# Antibody recognition of a PucR helix-turn-helix domain

A helix-turn-helix surface poses a mixed chemical problem. Its helices have already spent most of their backbone hydrogen bonds, its connecting loop leaves others available, and apolar side chains lie close to charges of both signs. A binder must fit all of these together. The target here was a PucR C-terminal helix-turn-helix domain-containing protein from Mycobacteriaceae, possibly just one domain of it.

Target sequence: MALEAPEQRDSNVRVFDDSMLGIAAVSAPEVTRKLSEITLGPFNALPSDERLILSETFAVWLDHNGSISEAAAALFCHPNTVRNRLRRIEEHTGRSLTAPRELAELCLAFEIAKRTAS

Starting antibody Fv: VH: EVQLVESGAEVKKPGSSVKVSCKASGGTFSKYIITWVRQAPGQGLEWVGGFSLVRRTANYAQKFQGRVTITADESTSTAYMELTSLTSEDTAVYYCARFIWTEDESYAPWGQGTLVTVSS VL: DIQLTQSPSSLSASVGDRVTITCQASQDIEGAINWYQQKPGKAPNLLIYDASSLQTGVPSRFRGSGSGTDFTFTISSLQPEDIATYYCQQLYSRHWTFGQGTRLEIK

Predicted starting complex, target first:
Amino acid sequence: MALEAPEQRDSNVRVFDDSMLGIAAVSAPEVTRKLSEITLGPFNALPSDERLILSETFAVWLDHNGSISEAAAALFCHPNTVRNRLRRIEEHTGRSLTAPRELAELCLAFEIAKRTAS
Amino acid sequence: EVQLVESGAEVKKPGSSVKVSCKASGGTFSKYIITWVRQAPGQGLEWVGGFSLVRRTANYAQKFQGRVTITADESTSTAYMELTSLTSEDTAVYYCARFIWTEDESYAPWGQGTLVTVSS
Amino acid sequence: DIQLTQSPSSLSASVGDRVTITCQASQDIEGAINWYQQKPGKAPNLLIYDASSLQTGVPSRFRGSGSGTDFTFTISSLQPEDIATYYCQQLYSRHWTFGQGTRLEIK
């Protein structure tokens, strides 16, 4: 197993959120790619502009601990626009952001997709 | 309640720069966007750009890209907008506004406006 | 950038009249629109956010509706203090834009 997650060694403090999810995303490429395809299949059928805006909204929302208002301020849009985009992710993936196991699947799937799309 | 006070009116020559300030009072520790909107005499409102204190990044209208810089100093509760390479078409009142979102409502306090006149 | 077109550009109405202003977006912006009132010599004032949500302290005669590309702002019974220019504004994209404005006068 190769630990290919980006490790920041410019300080003695690790970035736990990034390193753990990143390690999972690259640890078993064949399995993780398949899981991403299953989870994001219908989502990947969306027009590319919509996929990009929904993916960015999800990533920013996660980066701000699920805060709608902080994500909205980060994205320069109304909070309800963030809510609507997140609802569209639920709609096109069949997964609920309020179901912890389903959210974990989405987090992994989007992380895999981000790293394979370069 | 947040109140925004902008710096005073300015008269500038073409080709120069202007830096307008916007100071908040009333204790603004909420996550927000500070934005600048201008209005030329007799004209409508035009978005110049904004700065997100959450992400600490700026967005600018395409028309102003490369000529405008918006910054914020949280220690003094003051935001700045600098516009360079001025022409007479930049003559306008420049408003600052803050967009504050809570779980229940949206607030958008505005400054009183700064008149910038560009004439030779 | 997303263009917003207001109609009409100006209008005159009598006290008590119902006033309607429309805003059309060049693409689907869902409900990400604000409405502002600007009185002469003053900064704009937010009246309605998210297409239909009334800002605290705004009289109930003001109403917003619509979604997608077509939005409507209504004053149910015009009052003398409603003389102003009204603007719609989208916050759907990170590059915000305003409508050209509608100047409202009282006959």

All structures and changes in binding came from a prediction model's assessment of each interface, not from measurement. Numbering runs sequentially along each chain. Antibody residues are marked VH or VL, and residues without a chain label belong to the target. Each step edited the best design so far, the incumbent, and was compared with it.

## Step 1: VH V54I and VL Y92F

The predicted effect of VH V54I with VL Y92F was negative. In CDR-H2, VH Val54 had rested against His64, Glu70, Ala73 and Ala74, whereas the larger isoleucine reached only the first two. In CDR-L3, phenylalanine kept the contact of VL Tyr92 with Thr81 but lost its backbone hydrogen bond to Arg85. Either loss could have been responsible.

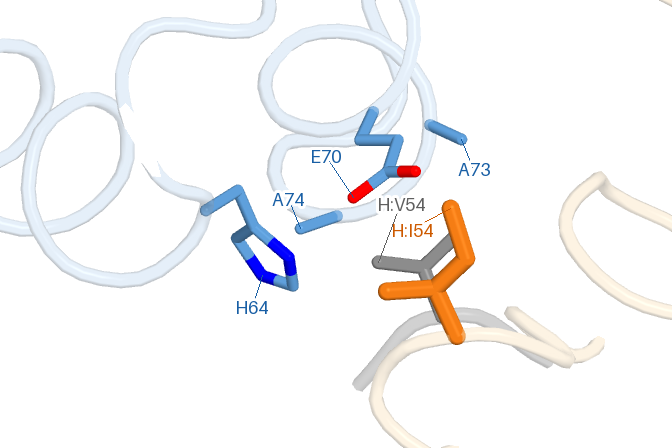
VH V54I beside His64, Glu70, Ala73 and Ala74, with the old side chain gray, the new one orange and target residues blue. Dashes in these pictures mark polar contacts in a single prediction; the text goes by what most predictions agree on, which may be fewer bonds.

## Step 2: VH S52M

VH S52M was expected to hurt. This CDR-H2 serine had hydrogen-bonded to the backbone of Ala73 while lying against Phe76. The variant could not be placed reliably, but methionine has no hydroxyl and may have been too long for such close quarters.

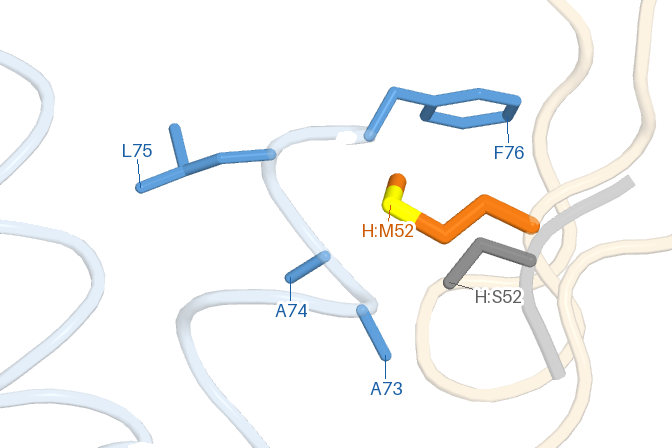
VH S52M near Ala73, Ala74, Leu75 and Phe76.

## Step 3: VH E103Y and VL W96L

With VH E103Y and VL W96L, the modelled interaction became weaker. VH Glu103, in CDR-H3, had only grazed Ser69 and Arg83. VL Trp96, in CDR-L3, had both leaned on Phe76 and hydrogen-bonded to its backbone, a bond no leucine side chain can make. That was the likelier cost, although the edits came together and the resulting pose was uncertain.

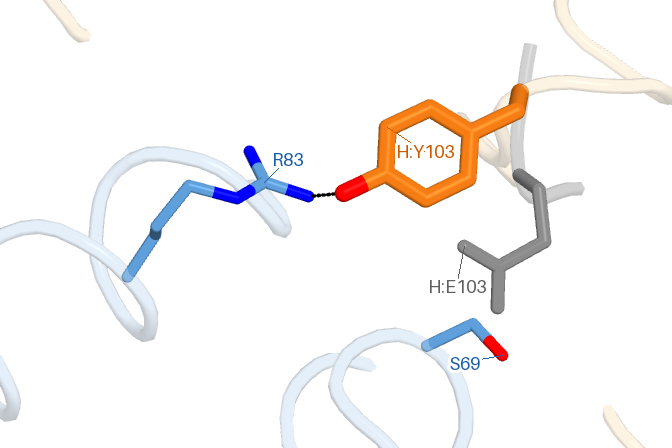
VH E103Y with Ser69 and Arg83.

## Step 4: VL I33F and VL R94I

Combining VL I33F and VL R94I had a negative predicted effect. VL position 33, in CDR-L1, made no lasting target contact with either side chain. In CDR-L3, isoleucine gave up the salt bridge from VL Arg94 to Glu56 and merely brushed Leu75 and Phe76, while VL Tyr92 left Thr81. The missing charge pair offered a plausible explanation, but the phenylalanine could have acted indirectly.

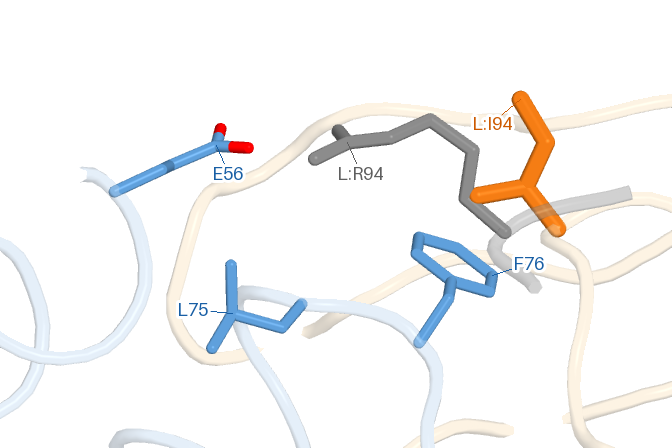
VL R94I with Glu56, Leu75 and Phe76.

## Step 5: VH W101L and VL Y92D

VH W101L together with VL Y92D weakened the modelled interaction. The indole of VH Trp101, in CDR-H3, had spanned Ala72, Ala73, Cys77, His78 and Pro79, and VL Tyr92 had met Thr81 and Arg85. No dependable pose emerged. Both edits removed a broad aromatic face, which may have left too little surface against the target.

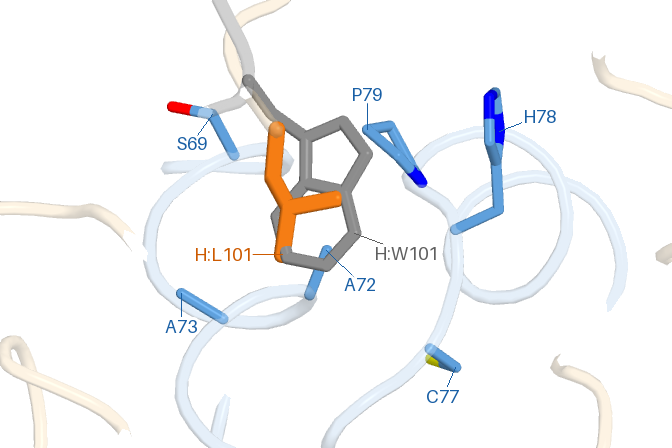
VH W101L amid Ser69, Ala72, Ala73, Cys77, His78 and Pro79.

## Step 6: VL D50M and VL S93R

The pair VL D50M and VL S93R was expected to help, and it became the incumbent. In CDR-L2, methionine kept the contact of VL Asp50 with His78 but gave up Asn80, including a hydrogen bond. In CDR-L3, VL Ser93 had scarcely reached Phe76, whereas arginine formed a salt bridge with Asp49 and lay against Ile53. Elsewhere, VL Arg94 gained Phe76 and VH Trp101 lost Ala73.

Arginine's charged tip and long aliphatic stem suit an acid beside an apolar residue. That may have contributed, but neither edit was tested alone.

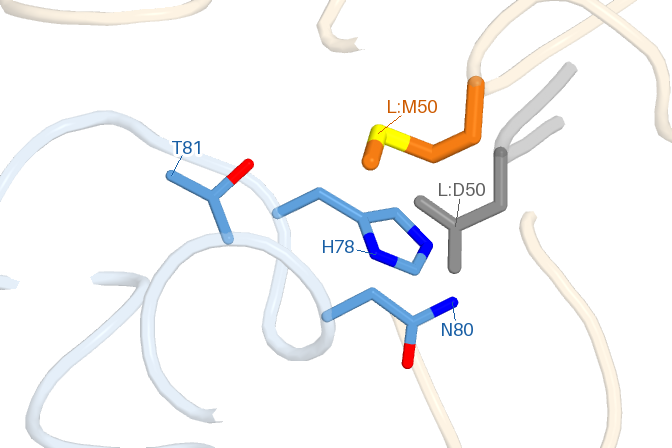
VL D50M near His78, Asn80 and Thr81.

## Step 7: VH I33R

For VH I33R, the predicted effect was strongly negative. This CDR-H1 isoleucine had sat against Ala73 and Phe76, and the variant had no trustworthy pose. A long, charged side chain was probably hard to accommodate between a methyl group and an aromatic ring.

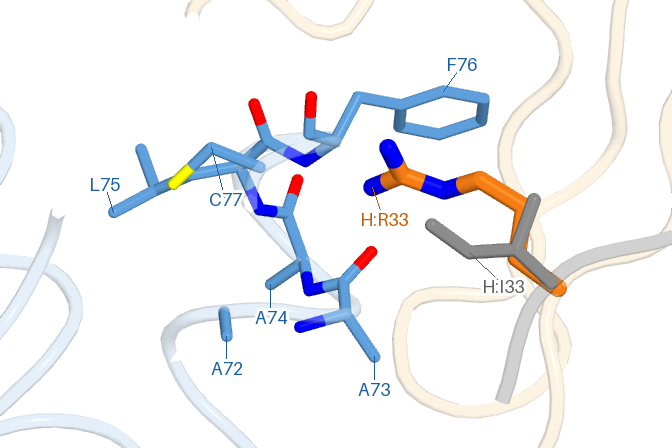
VH I33R laid onto the earlier design's pose, with Ala72, Ala73, Ala74, Leu75, Phe76 and Cys77.

## Step 8: VH R55S

VH R55S strengthened the modelled interaction and was carried forward. In the incumbent, this CDR-H2 arginine had touched Val60 and Ala74, formed a salt bridge with Asp63 and hydrogen-bonded to His64. Serine kept only Ala74, while VH Lys31 gained contact with Glu70.

So many lost contacts did not readily explain a gain. Exposed salt bridges can be worth little once desolvation and side-chain ordering are paid for, and a smaller residue may have let the loop settle.

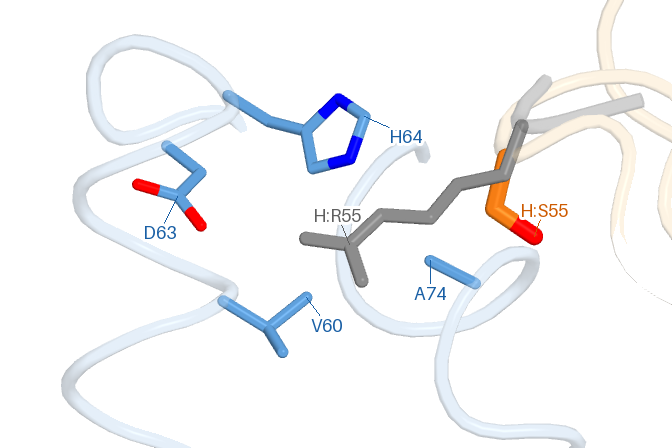
VH R55S with Val60, Asp63, His64 and Ala74.

## Step 9: VH V54F

The single edit VH V54F was expected to hurt. Phenylalanine met Glu70 and Ala73 just as valine had. VL Tyr92 gained contact with Arg85, but VH Lys31 left Glu70 and VL Arg94 left Phe76. The added bulk apparently shifted the interface without finding a new partner.

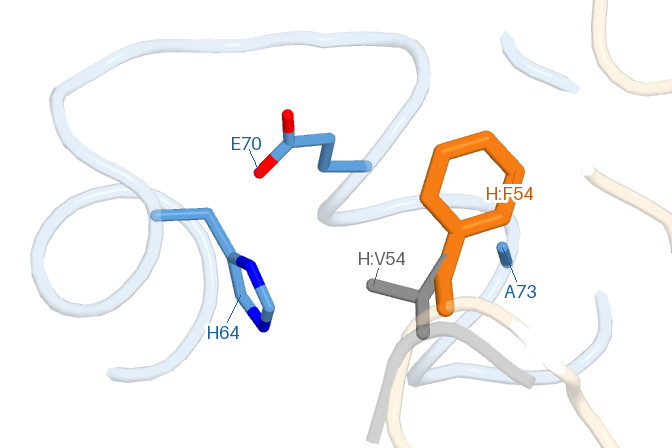
VH V54F beside His64, Glu70 and Ala73.

## Step 10: VH W101Y

VH W101Y left the modelled interaction essentially unchanged, and the incumbent stood. Tyrosine still covered His78 and Pro79, though no longer Cys77. VL Tyr92 gained a hydrogen bond to Arg88, and VL Arg94 lost Phe76. A smaller aromatic ring seemed sufficient here.

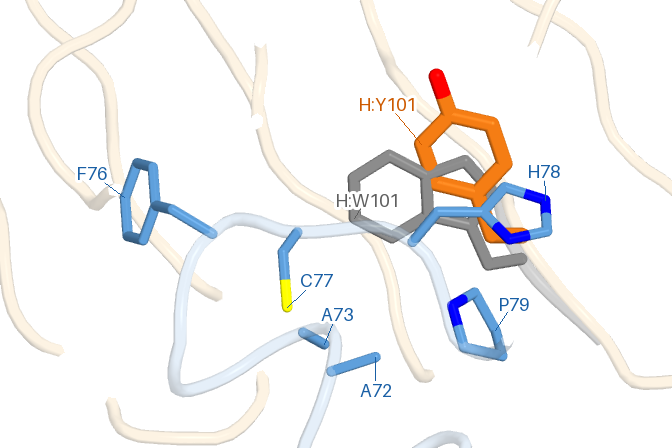
VH W101Y with Ala72, Ala73, Phe76, Cys77, His78 and Pro79.

## Step 11: VH S52G

VH S52G had a negative predicted effect. Glycine lost the hydrogen bond to the Ala73 backbone and hardly reached either Ala73 or Phe76, although VL Tyr92 gained a hydrogen bond to Arg88. Since methionine had also fared worse, this position seemed to need both serine's small size and its hydroxyl.

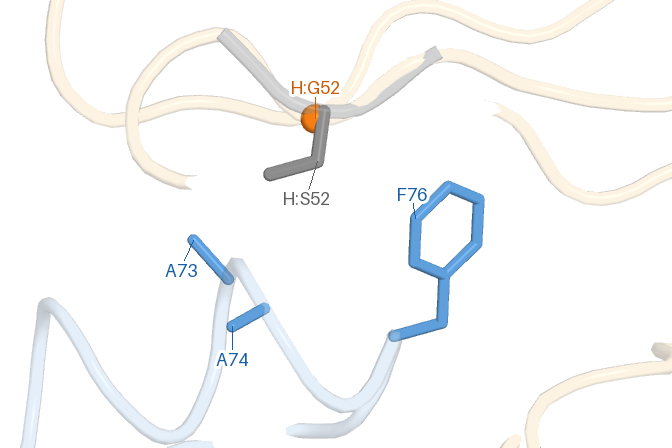
VH S52G near Ala73, Ala74 and Phe76.

## Step 12: VH G50N

The predicted effect of VH G50N was neutral, so it was not kept. Asparagine turned a glancing CDR-H2 contact with Phe76 into a fuller one. Salt bridges appeared from VL Glu30 to Arg85 and from VL Arg93 to Glu56, while VL Tyr92 lost Thr81. The additional contacts brought no evident advantage.

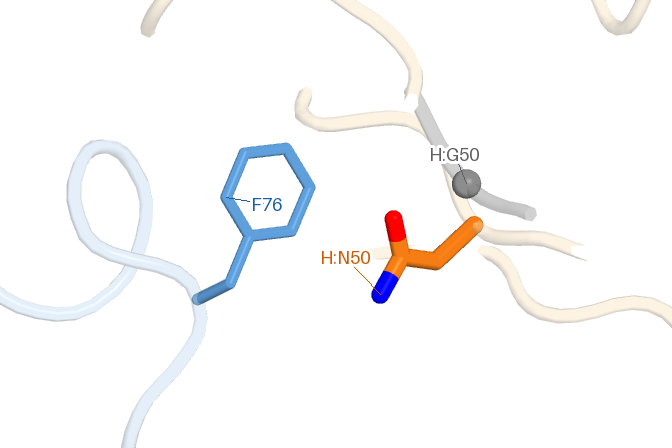
VH G50N beside Phe76.

## Step 13: VH S55F and VH N59F

The modelled interaction became much weaker with VH S55F and VH N59F. These CDR-H2 residues had touched Ala74 and Phe76, respectively, and the variant's placement was unreliable. Two new rings may have crowded a loop lying close to the target, but their separate effects were unknown.

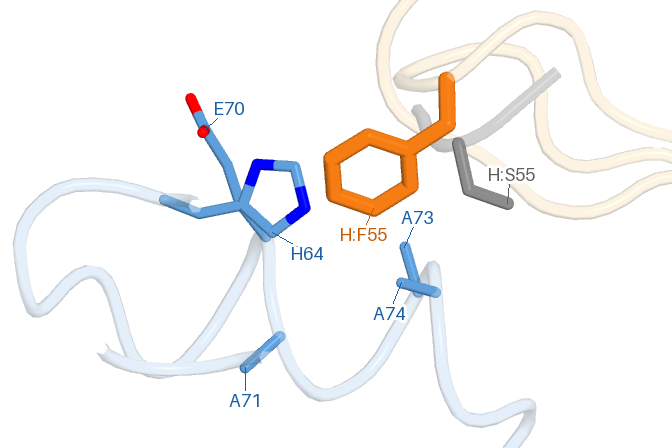
VH S55F with His64, Glu70, Ala71, Ala73 and Ala74.

## Step 14: VL W96F

VL W96F was expected to hurt greatly. Phenylalanine stayed against Phe76 but, lacking the indole NH, lost the hydrogen bond to its backbone. VH Ser106 also lost a hydrogen bond to His78, and VL Arg93 left Ile53. New contacts from VH Thr102 to Ser69 and VL Met50 to Asn80 did not compensate. Consistent with the earlier leucine variant, hydrophobic contact alone appeared inadequate here.

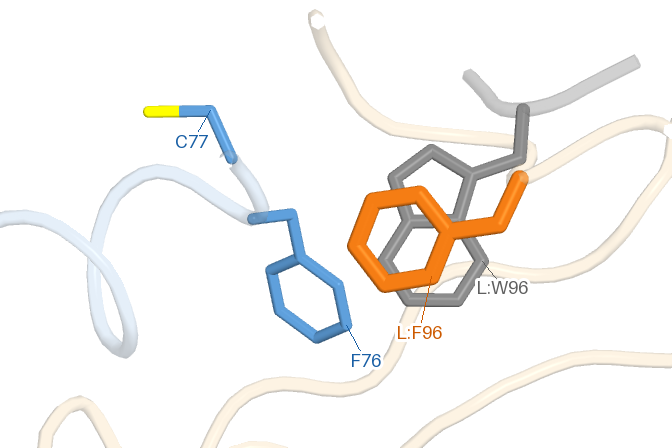
VL W96F with Phe76 and Cys77.

## Step 15: VH S106P and VL M50K

Together, VH S106P and VL M50K had a negative predicted effect. Proline removed the hydrogen bond from CDR-H3 residue VH Ser106 to His78, while lysine kept His78 and added Asn80. Hydrogen bonds to His78 arose through the backbones of VH Asp104 and VL Leu91, and VL Glu30 bonded to Asn84. However, VH Trp101 left Cys77 and VH Glu103 lost a salt bridge to Arg83. Proline's rigidity or lysine's charge could have driven this rearrangement.

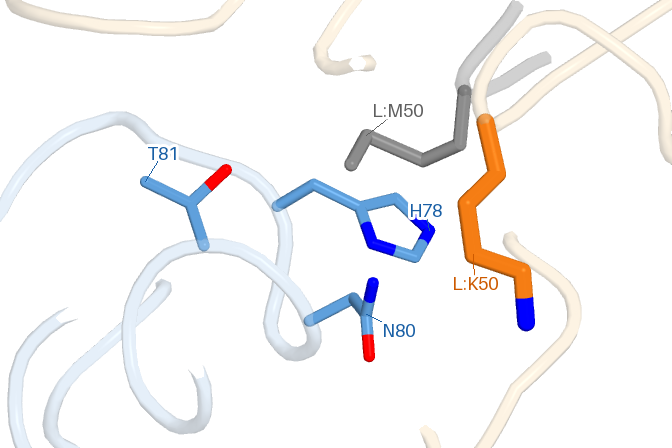
VL M50K near His78, Asn80 and Thr81.

## Step 16: VL L91D

VL L91D was expected to help, and the variant replaced the incumbent. Like the leucine before it, this CDR-L3 aspartate only skimmed Phe76, Cys77 and His78, so its own contacts did not explain the gain. Framework residue VL Tyr49 now met His78 and VL Met50 reached Asn80, suggesting an indirect improvement in fit.

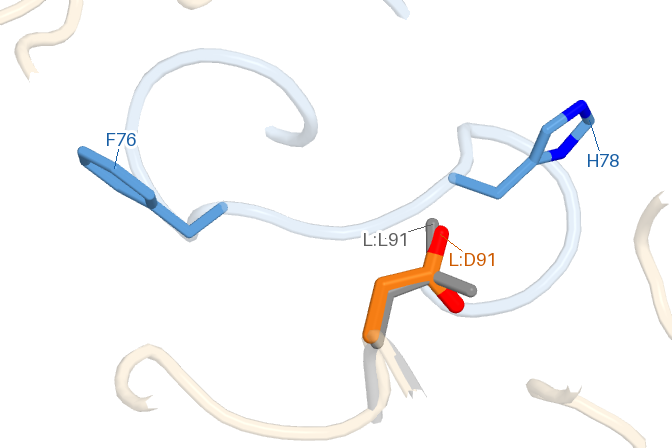
VL L91D beside Phe76 and His78.

## Step 17: VH E103T

VH E103T made little predicted difference and was not retained. Glutamate and threonine alike made only marginal contact with Arg83. VH Trp47 gained Phe76, while VH Lys31 lost Glu70. The negative charge at this peripheral position appeared dispensable.

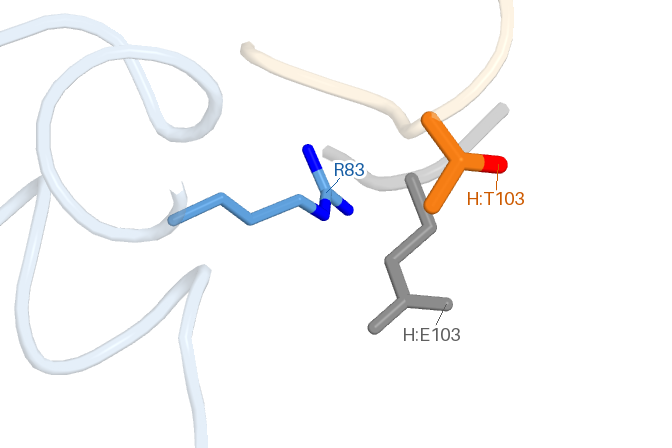
VH E103T with Arg83.

## The design with VH R55S and VL D50M, L91D and S93R

The best design carried the edits from steps 6, 8 and 16. Its modelled interaction was far stronger than that of the starting antibody, and its interface was predicted with confidence.

Final sequence: VH: EVQLVESGAEVKKPGSSVKVSCKASGGTFSKYIITWVRQAPGQGLEWVGGFSLVSRTANYAQKFQGRVTITADESTSTAYMELTSLTSEDTAVYYCARFIWTEDESYAPWGQGTLVTVSS VL: DIQLTQSPSSLSASVGDRVTITCQASQDIEGAINWYQQKPGKAPNLLIYMASSLQTGVPSRFRGSGSGTDFTFTISSLQPEDIATYYCQQDYRRHWTFGQGTRLEIK

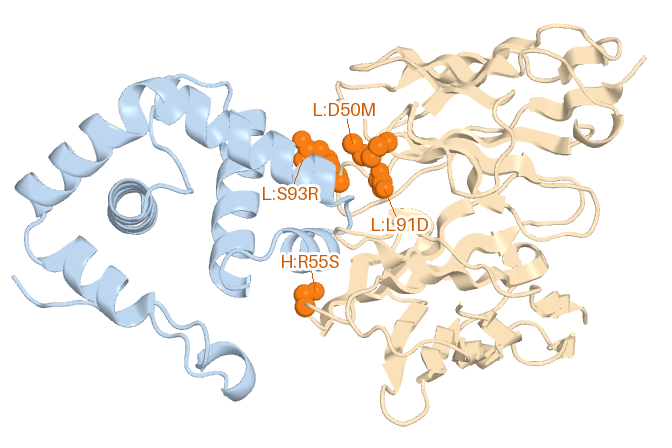
The whole final complex, with the target pale blue, the binder pale orange and side chains that differ from the start as orange spheres.

## What the target wants from a binder

The predictions favored an interface centered on Ala73 and the loop from Phe76 to His78. It called for tryptophan at VL 96 and serine at VH 52, each hydrogen-bonding to the target backbone, and apolar isoleucine at VH 33. VH 101 accepted either tryptophan or tyrosine over His78 and Pro79. Compact residues suited the neighboring helix, with valine at VH 54 and serine at VH 55.

Aspartate was preferred to leucine at VL 91. Methionine at VL 50 and arginine at VL 93 were supported only as a pair. Support for VL Arg94 opposite Glu56, VL Tyr92 near Arg85 and VH Ser106 at His78 likewise came from combined edits.

The predictions argued against charge at VH 33, added bulk at VH 52 or 54, and removing the side chains that bond to the target backbone. Extra salt bridges alone were no assurance of stronger predicted binding.